# An antibody Fv against a RelE/ParE family toxin

## The starting design and its footprint

We began with an antibody Fv that sat, mainly through its heavy chain, on a basic face of a type II toxin-antitoxin system RelE/ParE family toxin from Chroococcales. Nothing here was measured: the structures and every effect on binding came from a structure prediction model's assessment of the interface.

Target sequence: MTYKVRLTAKANKVYSEADPILKKKIAKCLKLLQETPKNYPQIKALKGEFAGKYRFRVGDYRVIYTVDDSQSQVIVLLIEHRNQAYRQ

Starting design: VH: EVQLVESGGGLVQPGGSLRLSCAASGFTVSSYEMHWVRQAPGKGLEWVAYIEPGDSSISYADSVKGRFTISADTSKNTAYLQMNSLRAEDTAVYYCARANYYSSPDDPLLEGEYLAYWGQGTLVTVSS VL: DIQMTQSPSSLSASVGDRVTITCRASQSINTLLAWYQQKPGKAPKLLIYSASSLQSGVPSRFSGSRSGTDFTLTISSLQPEDFATYYCQQSWSNQWTFGQGTKVEIK

A model of the two together, with the target as the first chain:
Amino acid sequence: MTYKVRLTAKANKVYSEADPILKKKIAKCLKLLQETPKNYPQIKALKGEFAGKYRFRVGDYRVIYTVDDSQSQVIVLLIEHRNQAYRQ
Amino acid sequence: EVQLVESGGGLVQPGGSLRLSCAASGFTVSSYEMHWVRQAPGKGLEWVAYIEPGDSSISYADSVKGRFTISADTSKNTAYLQMNSLRAEDTAVYYCARANYYSSPDDPLLEGEYLAYWGQGTLVTVSS
Amino acid sequence: DIQMTQSPSSLSASVGDRVTITCRASQSINTLLAWYQQKPGKAPKLLIYSASSLQSGVPSRFSGSRSGTDFTLTISSLQPEDFATYYCQQSWSNQWTFGQGTKVEIK
Repeated sequence: MTYKVRLTAKANKVYSEADPILKKKIAKCLKLLQETPKNYPQIKALKGEFAGKYRFRVGDYRVIYTVDDSQSQVIVLLIEHRNQAYRQ
Repeated sequence: EVQLVESGGGLVQPGGSLRLSCAASGFTVSSYEMHWVRQAPGKGLEWVAYIEPGDSSISYADSVKGRFTISADTSKNTAYLQMNSLRAEDTAVYYCARANYYSSPDDPLLEGEYLAYWGQGTLVTVSS
Repeated sequence: DIQMTQSPSSLSASVGDRVTITCRASQSINTLLAWYQQKPGKAPKLLIYSASSLQSGVPSRFSGSRSGTDFTLTISSLQPEDFATYYCQQSWSNQWTFGQGTKVEIK
């Protein structure tokens, strides 16, 4: 099953402004989320106040997203450095 | 220097509870994935659970799911394992360990983990 | 669960021998395999990560290799301090598994 991956404006800003190496890694992550948004070593389901979300680890960054299986859609909510990713 | 010190082991009857502590020094637990691994007498290593407090991510082995709860207190730099409904087969030395991430040389997006630092373990005995 | 099958379960060898321990994964785990050494009464110690990368401070007589889902730990010239039990471990899934262990005894 192939998922349509969309980014929020906040996530897209981080992606578009990333240095070339990080941008390539995020692009590979986004392509992988189209194919297997729940089963990959860097993917973990989040708990607590982030329950219902997933994160994909990209080095020191986290790609935080939701998966809607009924619409075959992934929404990337945030792309943040791990020191900031859960500070709410 | 990274150090991990487990405590809280002891003798408990079946159906009882214990809380294990893993006091960490030389790093901040909120920044790392913390694991519990157990070893029954004369047996091999069995992974139990992890927590990464910074990511709010947790996972359990099927053998302990619903009975054990892993947590962390970042103000005390300590990880915990709350063990409820204990059974004889839970008898083991319980190790606390810190994982490190690494990137695969063949695929930089693929990352693995290993347990770089281990405590010396604390014995839990579940017996009538 | 991903099962990690180690062989042999035990072996005896002399100082200076080449020792080979194998670990087979029940599915592809790519290179996400680590090897640990454990001496009696002690916590495990990391030897090899990413199938073949030697951890800092580990003697160069230890090496790791991979062929598909088969992984090998080799000790090129066994030393008296290498008497221990060795474990493989996969980190592909969120439920980690260890192999059953291989006890190496010095003759």

H: marks the binder's heavy chain, L: its light chain, and residues without a prefix belong to the target. Numbering runs sequentially along each chain, not by an antibody scheme.

Let us walk across the interface. In CDR-H1, H:S31 made a backbone hydrogen bond to R82, and H:E33 formed a salt bridge with K44. In CDR-H2, H:Y50 and H:S57 lay against K44, H:E52 and H:D55 paired with R55, H:D55 also reached R62 and Y86, and H:S56 met K47 backbone to backbone.

CDR-H3 set H:L109 against K28 and C29 on a helix and F56 on a strand, with H:L110 on the loop residues Y40 and P41. H:Y101 and H:E111 flanked R57, and H:E113 paired with K44. From the light chain, L:L32 touched P41, L:W92 covered Y40 and P41, and L:N94 hydrogen-bonded to the backbone of I43.

Each mutant was compared with the parent sequence, meaning the best design up to that point.

## CDR-H2 and CDR-H3

We start with a mutant combining Y to N at position H:50, D to E at position H:55 and Y to V at position H:101. Predicted affinity fell sharply. The model could not place this Fv with confidence, so we have only the old contacts to reason from. Both tyrosines had rested against long basic side chains, K44 and R57, which smaller residues might not reach. Glutamate kept the charge of H:D55 but added length amid R55, R62 and Y86. Any of these could have been responsible.

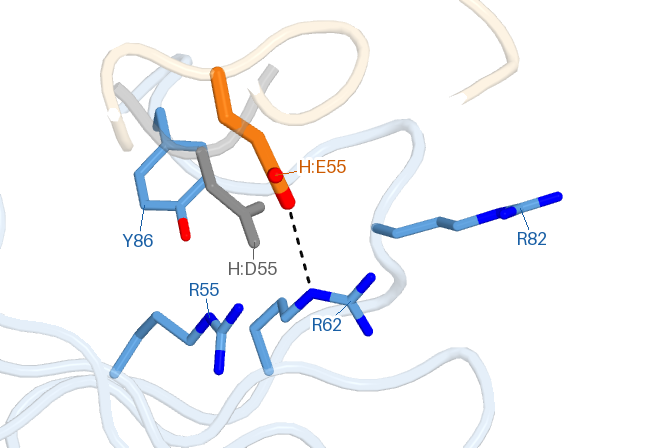
D to E at position H:55 near R55, R62, R82 and Y86, with the old side chain gray, the new one orange and target residues blue, as in all the close-ups. Only one of the repeated predictions is pictured each time, with dashes for its possible hydrogen bonds; a bond that most other predictions lack is treated as absent in the text.

With Y to K at position H:50 and L to S at position H:109, the modelled interface deteriorated badly. Again no reliable pose emerged. Lysine replaced a ring that had packed against and hydrogen-bonded to K44, while serine offered little nonpolar surface where leucine had met K28, C29 and F56. The two effects could not be separated.

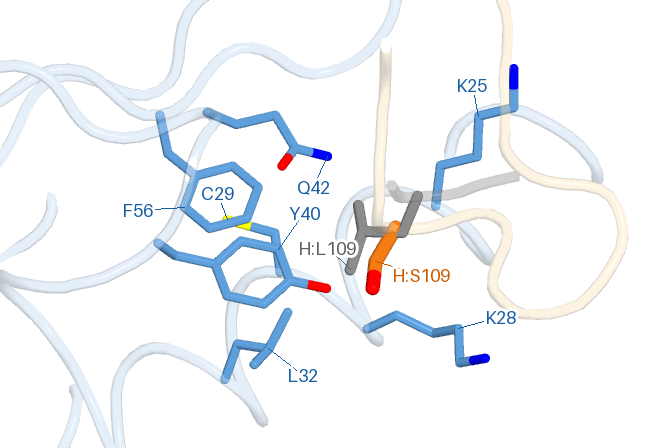
L to S at position H:109, shown with K25, K28, C29, L32, Y40, Q42 and F56.

A lone substitution, E to P at position H:111, brought a large fall in predicted affinity. The glutamate had packed against Q42 and R57, formed a salt bridge with R57 and hydrogen-bonded to the backbone of G59. Proline has neither that charge nor that reach, and it constrains the loop. Either could explain why the model found no convincing placement.

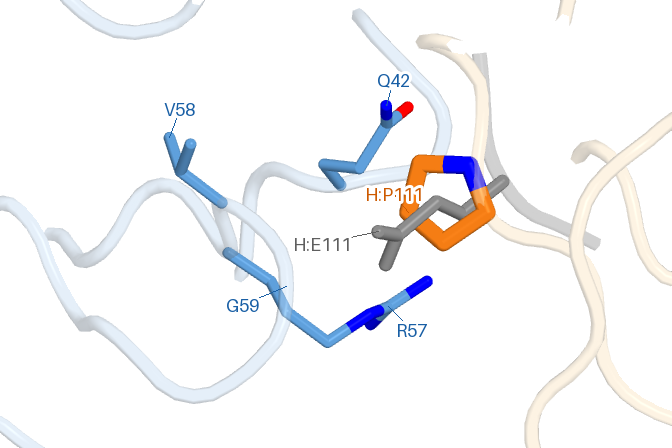
E to P at position H:111, laid onto the earlier design's pose beside Q42, R57, V58 and G59.

Next came N to T at position H:100 together with L to F at position H:109, and predicted affinity rose substantially. Neither residue at H:100 held a steady target contact. Phenylalanine kept the leucine's partners and its backbone hydrogen bond to Q42, while extending to K25, L32 and Y40. New salt bridges joined H:D107 to K28 and H:E113 to R57. The ring plausibly filled a pocket between helix and strand more completely, although threonine may have helped by shaping the loop. Both substitutions entered the parent sequence.

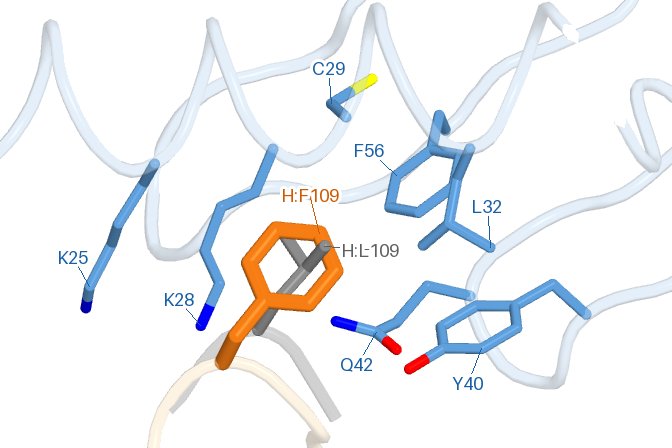
L to F at position H:109 among K25, K28, C29, L32, Y40, Q42 and F56.

Pairing S to H at position H:56 with L to A at position H:110 made the modelled interface much worse. The serine had nestled against K47 with their backbones hydrogen-bonded, and the leucine had lain on Y40. Histidine might have crowded the first site, or alanine left the second uncovered, but without a trustworthy pose these remained guesses.

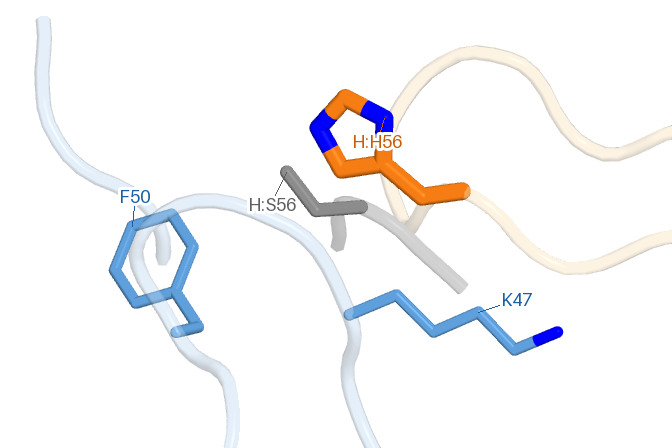
S to H at position H:56, next to K47 and F50.

Now consider S to G at position H:56, F to I at position H:109 and E to R at position H:113. Predicted affinity dropped steeply. Glycine lost steady contact with K47. Isoleucine stayed in the pocket and touched V58, but gave up C29 and Y40. Arginine replaced salt bridges to K44 and R57 with a positive charge close to R57. That repulsion was a natural suspect, though all three substitutions removed contacts.

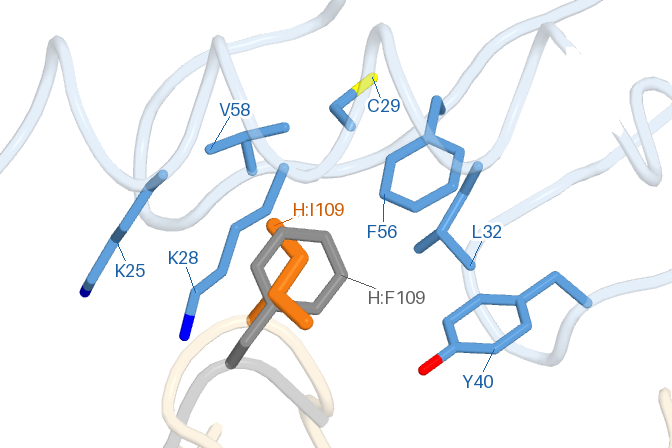
F to I at position H:109, with K25, K28, C29, L32, Y40, F56 and V58.

For D to N at position H:106, predicted affinity was essentially unchanged. Neither side chain engaged the target steadily, which probably explains why removing a negative charge mattered so little here, even against a basic surface. The parent sequence kept its aspartate.

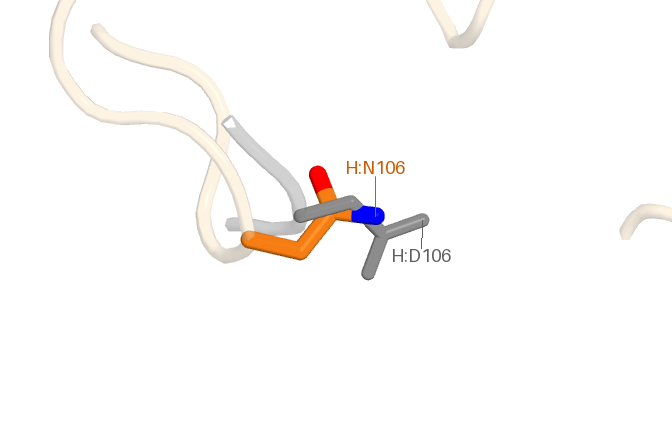
D to N at position H:106, with no target residue close enough to draw.

The modelled interface deteriorated with L to F at position H:110. The ring touched P41 as well as Y40, and H:Y50 regained a hydrogen bond to K44, while H:D55 lost its bond to Y86. These contacts did not clearly explain the decline. Perhaps the ring fitted less comfortably on a loop that L:W92 had also been covering.

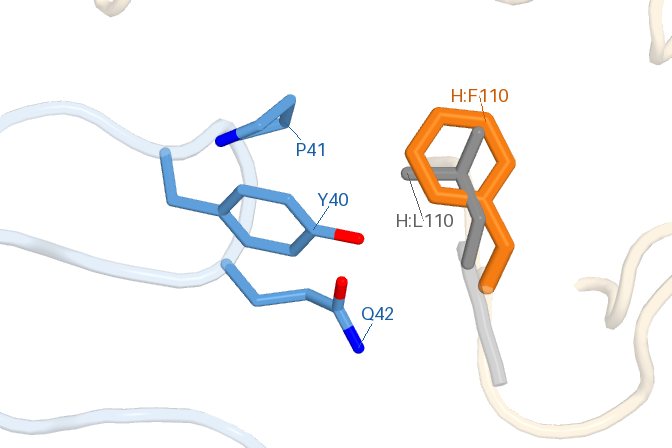
L to F at position H:110 beside Y40, P41 and Q42.

## Around K44, R57 and the helix pocket

After E to G at position H:113, predicted affinity fell a long way. The salt bridges from this position to K44 and R57 vanished, and the Fv shifted on the target. H:E33 also parted from K44, H:E52 from R55, and H:D55 lost its hydrogen bond to Y86. This single substitution suggested that the glutamate helped hold the whole pose, though glycine's flexibility may have added to the damage.

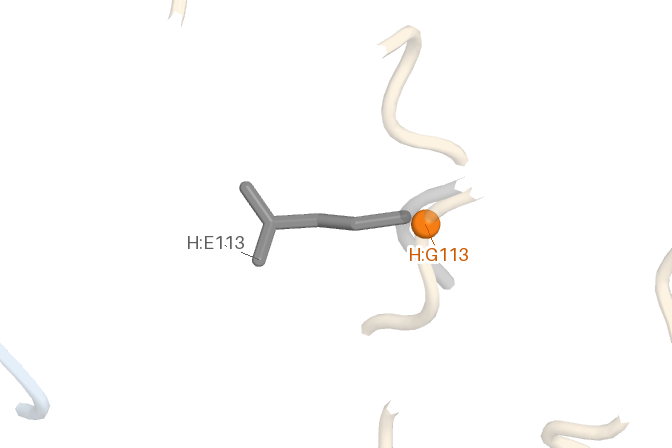
E to G at position H:113, with the old binder laid onto the new pose and no target residue near enough to draw.

The mutant with S to V at position H:57 improved the modelled interface. Valine lay against K44, as serine had. Nearby, H:D55 packed more closely against R55 and R62, although its hydrogen bond to Y86 disappeared. A lysine is mostly hydrocarbon below its charged tip, so a small nonpolar neighbour probably suited K44 better than a hydroxyl. Valine was carried into the parent sequence.

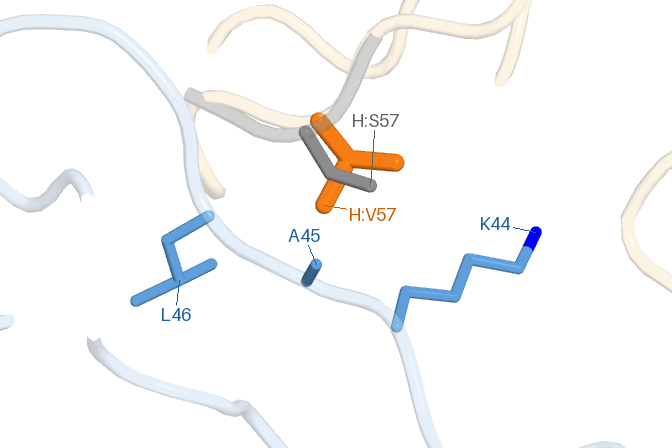
S to V at position H:57, alongside K44, A45 and L46.

Then came V to I at position H:57, Y to D at position H:101 and L to I at position H:110. Together they lowered predicted affinity greatly. H:I57 reached L46 as well as K44, but H:D101 scarcely met R57, and H:I110 only grazed Y40 and Q42 where leucine had covered Y40 and P41. H:Y50 gained a hydrogen bond to K44, yet H:E113 lost its salt bridge there and H:D55 loosened against R55 and R62. Thinner packing seemed a likely cause, with no one substitution singled out.

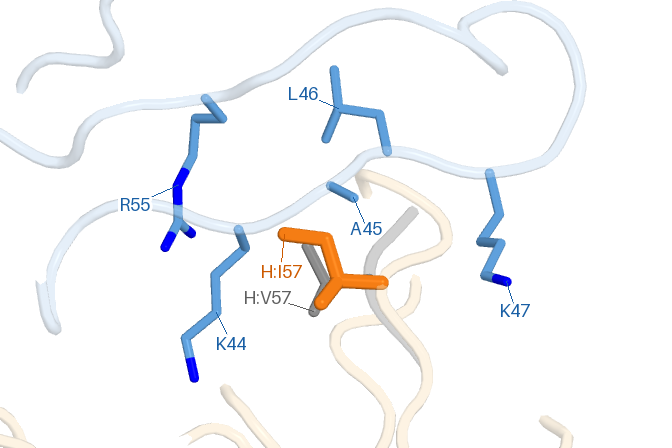
V to I at position H:57, shown with K44, A45, L46, K47 and R55.

Predicted affinity fell with F to W at position H:109. Tryptophan retained most of the pocket contacts, added V58, and exchanged packing against Y40 for a hydrogen bond to it. Farther away, H:D55 no longer packed against R55. The indole may have been a little too large, nudging the rest of the Fv out of its preferred fit.

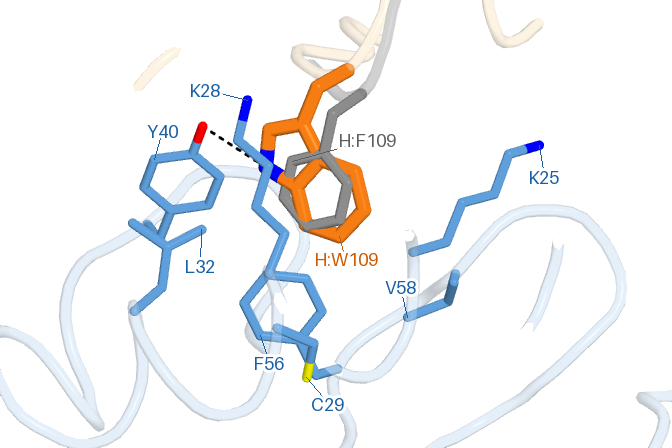
F to W at position H:109 among K25, K28, C29, L32, Y40, F56 and V58.

When E to R at position H:33 accompanied F to W at position H:109, the modelled interface deteriorated severely. No dependable pose remained. Since tryptophan alone had cost less, the further loss pointed toward the arginine, which put a positive charge where glutamate had paired with K44.

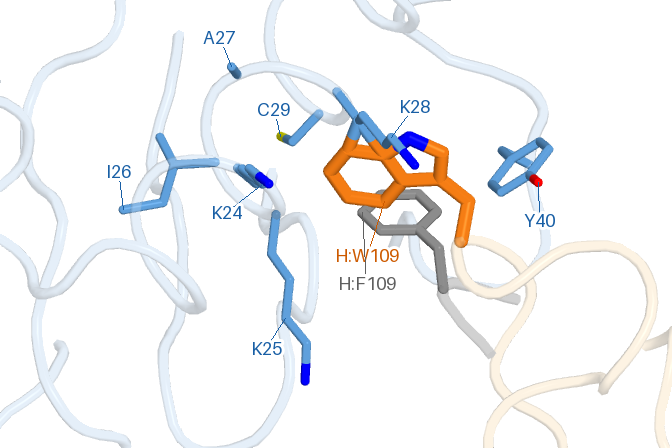
F to W at position H:109 in the double mutant, with K24, K25, I26, A27, K28, C29 and Y40.

Taken alone, Y to D at position H:101 reduced predicted affinity. You might expect an acid to suit R57, but the short aspartate hardly reached it, whereas the tyrosine ring had lain against it. H:E113 also lost its salt bridge to K44, and added hydrogen bonds from H:Y50 to K44 and H:D55 to Y86 evidently did not compensate. Reach and a flat surface seemed to matter more here than charge.

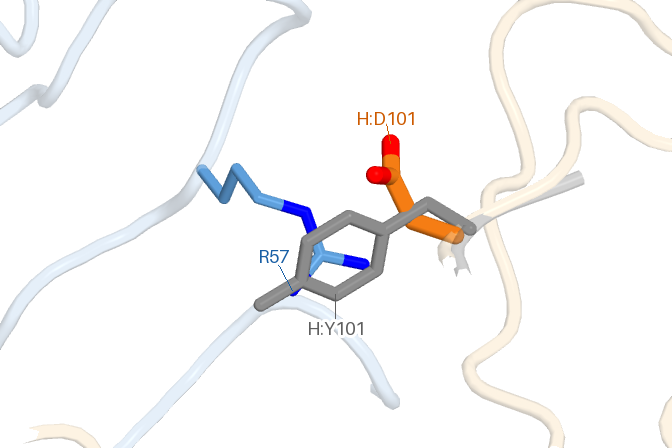
Y to D at position H:101, facing R57.

With E to D at position H:33, the modelled interface worsened. The shorter acid paired with R57 instead of K44. H:E52 also took up R57 and H:Y50 hydrogen-bonded to K44, but the salt bridges from H:E111 to R57 and H:E113 to K44 were lost, as was the packing of H:D55 on R55. Removing one methylene had apparently reshuffled the charge network into a less favorable arrangement.

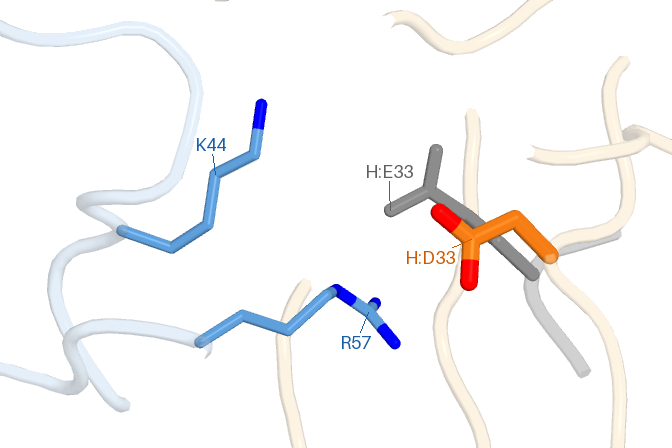
E to D at position H:33, with K44 and R57.

Combining V to H at position H:57 with F to Y at position H:109 sent predicted affinity far down. Histidine stayed on K44 and added a hydrogen bond to the backbone of A45. Tyrosine, however, lay along K24, K25 and K28, having left C29, L32, Y40 and F56. H:D55 lost its salt bridge to R55 and its packing on R55 and R62, while new contacts formed from H:S31 to N83, H:Y32 to R82 and H:Y50 to K44. The pocket may have disfavored a buried hydroxyl, though histidine could share the blame.

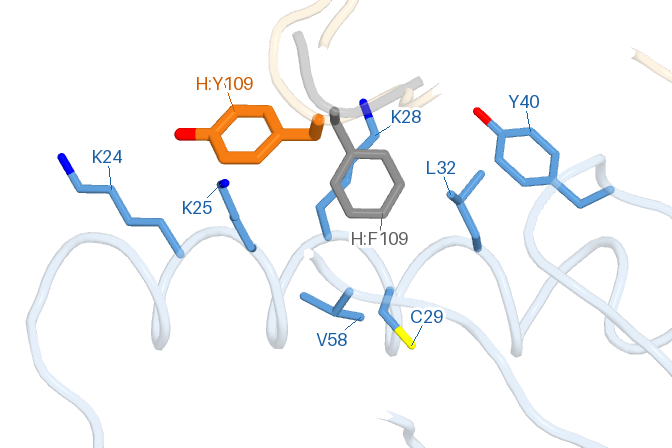
F to Y at position H:109, shown with K24, K25, K28, C29, L32, Y40 and V58.

Another mutant carried S to D at position H:31, Y to R at position H:50 and P to A at position H:53. Predicted affinity rose. H:D31 only brushed R82, without the former backbone hydrogen bond, H:R50 packed against K44 despite their like charges, and H:53 still had no steady target contact. R57 gained a salt bridge from H:E52 and a hydrogen bond from H:Y101 but lost its bridges to H:E111 and H:E113. L:N94 settled against K44, and H:D55 eased off R55. These trades did not readily explain the gain, and no substitution could be credited alone. All three were kept.

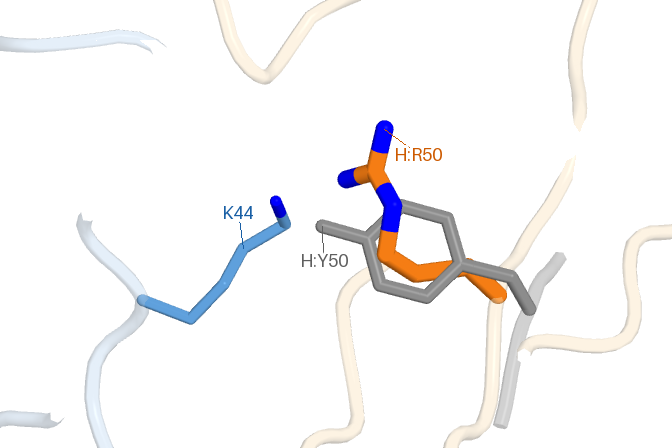
Y to R at position H:50, next to K44.

## The complex as a whole

That mutant was the best design overall, with a confidently modelled interface and a predicted affinity far above the start. It had acquired H:D31, H:R50, H:A53, H:V57, H:T100 and H:F109.

Final design: VH: EVQLVESGGGLVQPGGSLRLSCAASGFTVSDYEMHWVRQAPGKGLEWVARIEAGDSVISYADSVKGRFTISADTSKNTAYLQMNSLRAEDTAVYYCARATYYSSPDDPFLEGEYLAYWGQGTLVTVSS VL: DIQMTQSPSSLSASVGDRVTITCRASQSINTLLAWYQQKPGKAPKLLIYSASSLQSGVPSRFSGSRSGTDFTLTISSLQPEDFATYYCQQSWSNQWTFGQGTKVEIK

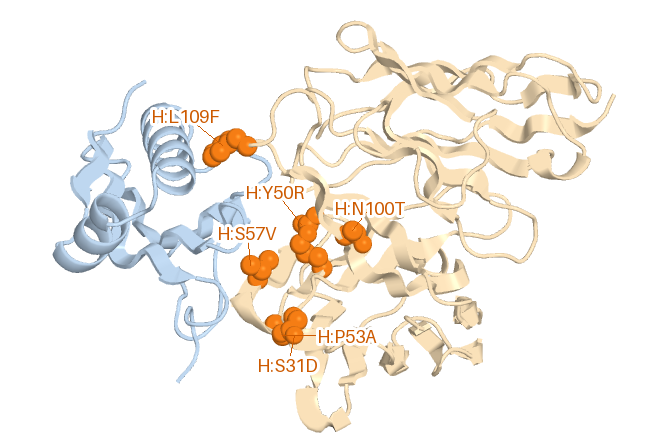
The whole final complex, with the target pale blue, the binder pale orange and the side chains that differ from the start as orange spheres.

## What the toxin asks of a binder

The predictions favored a nonpolar anchor alongside well-placed acids. In the pocket formed by K25, K28, C29, L32, Y40 and F56, they favored phenylalanine at H:109. Tryptophan did less well, and serine, isoleucine and tyrosine appeared only in much poorer mutants with other substitutions. The Y40 and P41 loop was best served by leucine at H:110, with L:L32 and L:W92 alongside.

On the basic strands, the model preferred glutamate at H:113 for K44, at H:111 beside Q42 and G59, and at H:33. H:E52 and H:D55 paired with R55, R57 and R62, and H:D107 with K28. Packing counted too: valine at H:57 against K44 and tyrosine at H:101 against R57, with H:S56 meeting the backbone of K47.

The predictions argued against shortening or removing the glutamates, putting proline at H:111, or enlarging H:109 beyond phenylalanine and H:110 beyond leucine. Arginine at H:33 or H:113 also looked risky, although the best design accommodated one at H:50. Throughout, the model favored side chains whose length and shape suited their site as well as their charge did.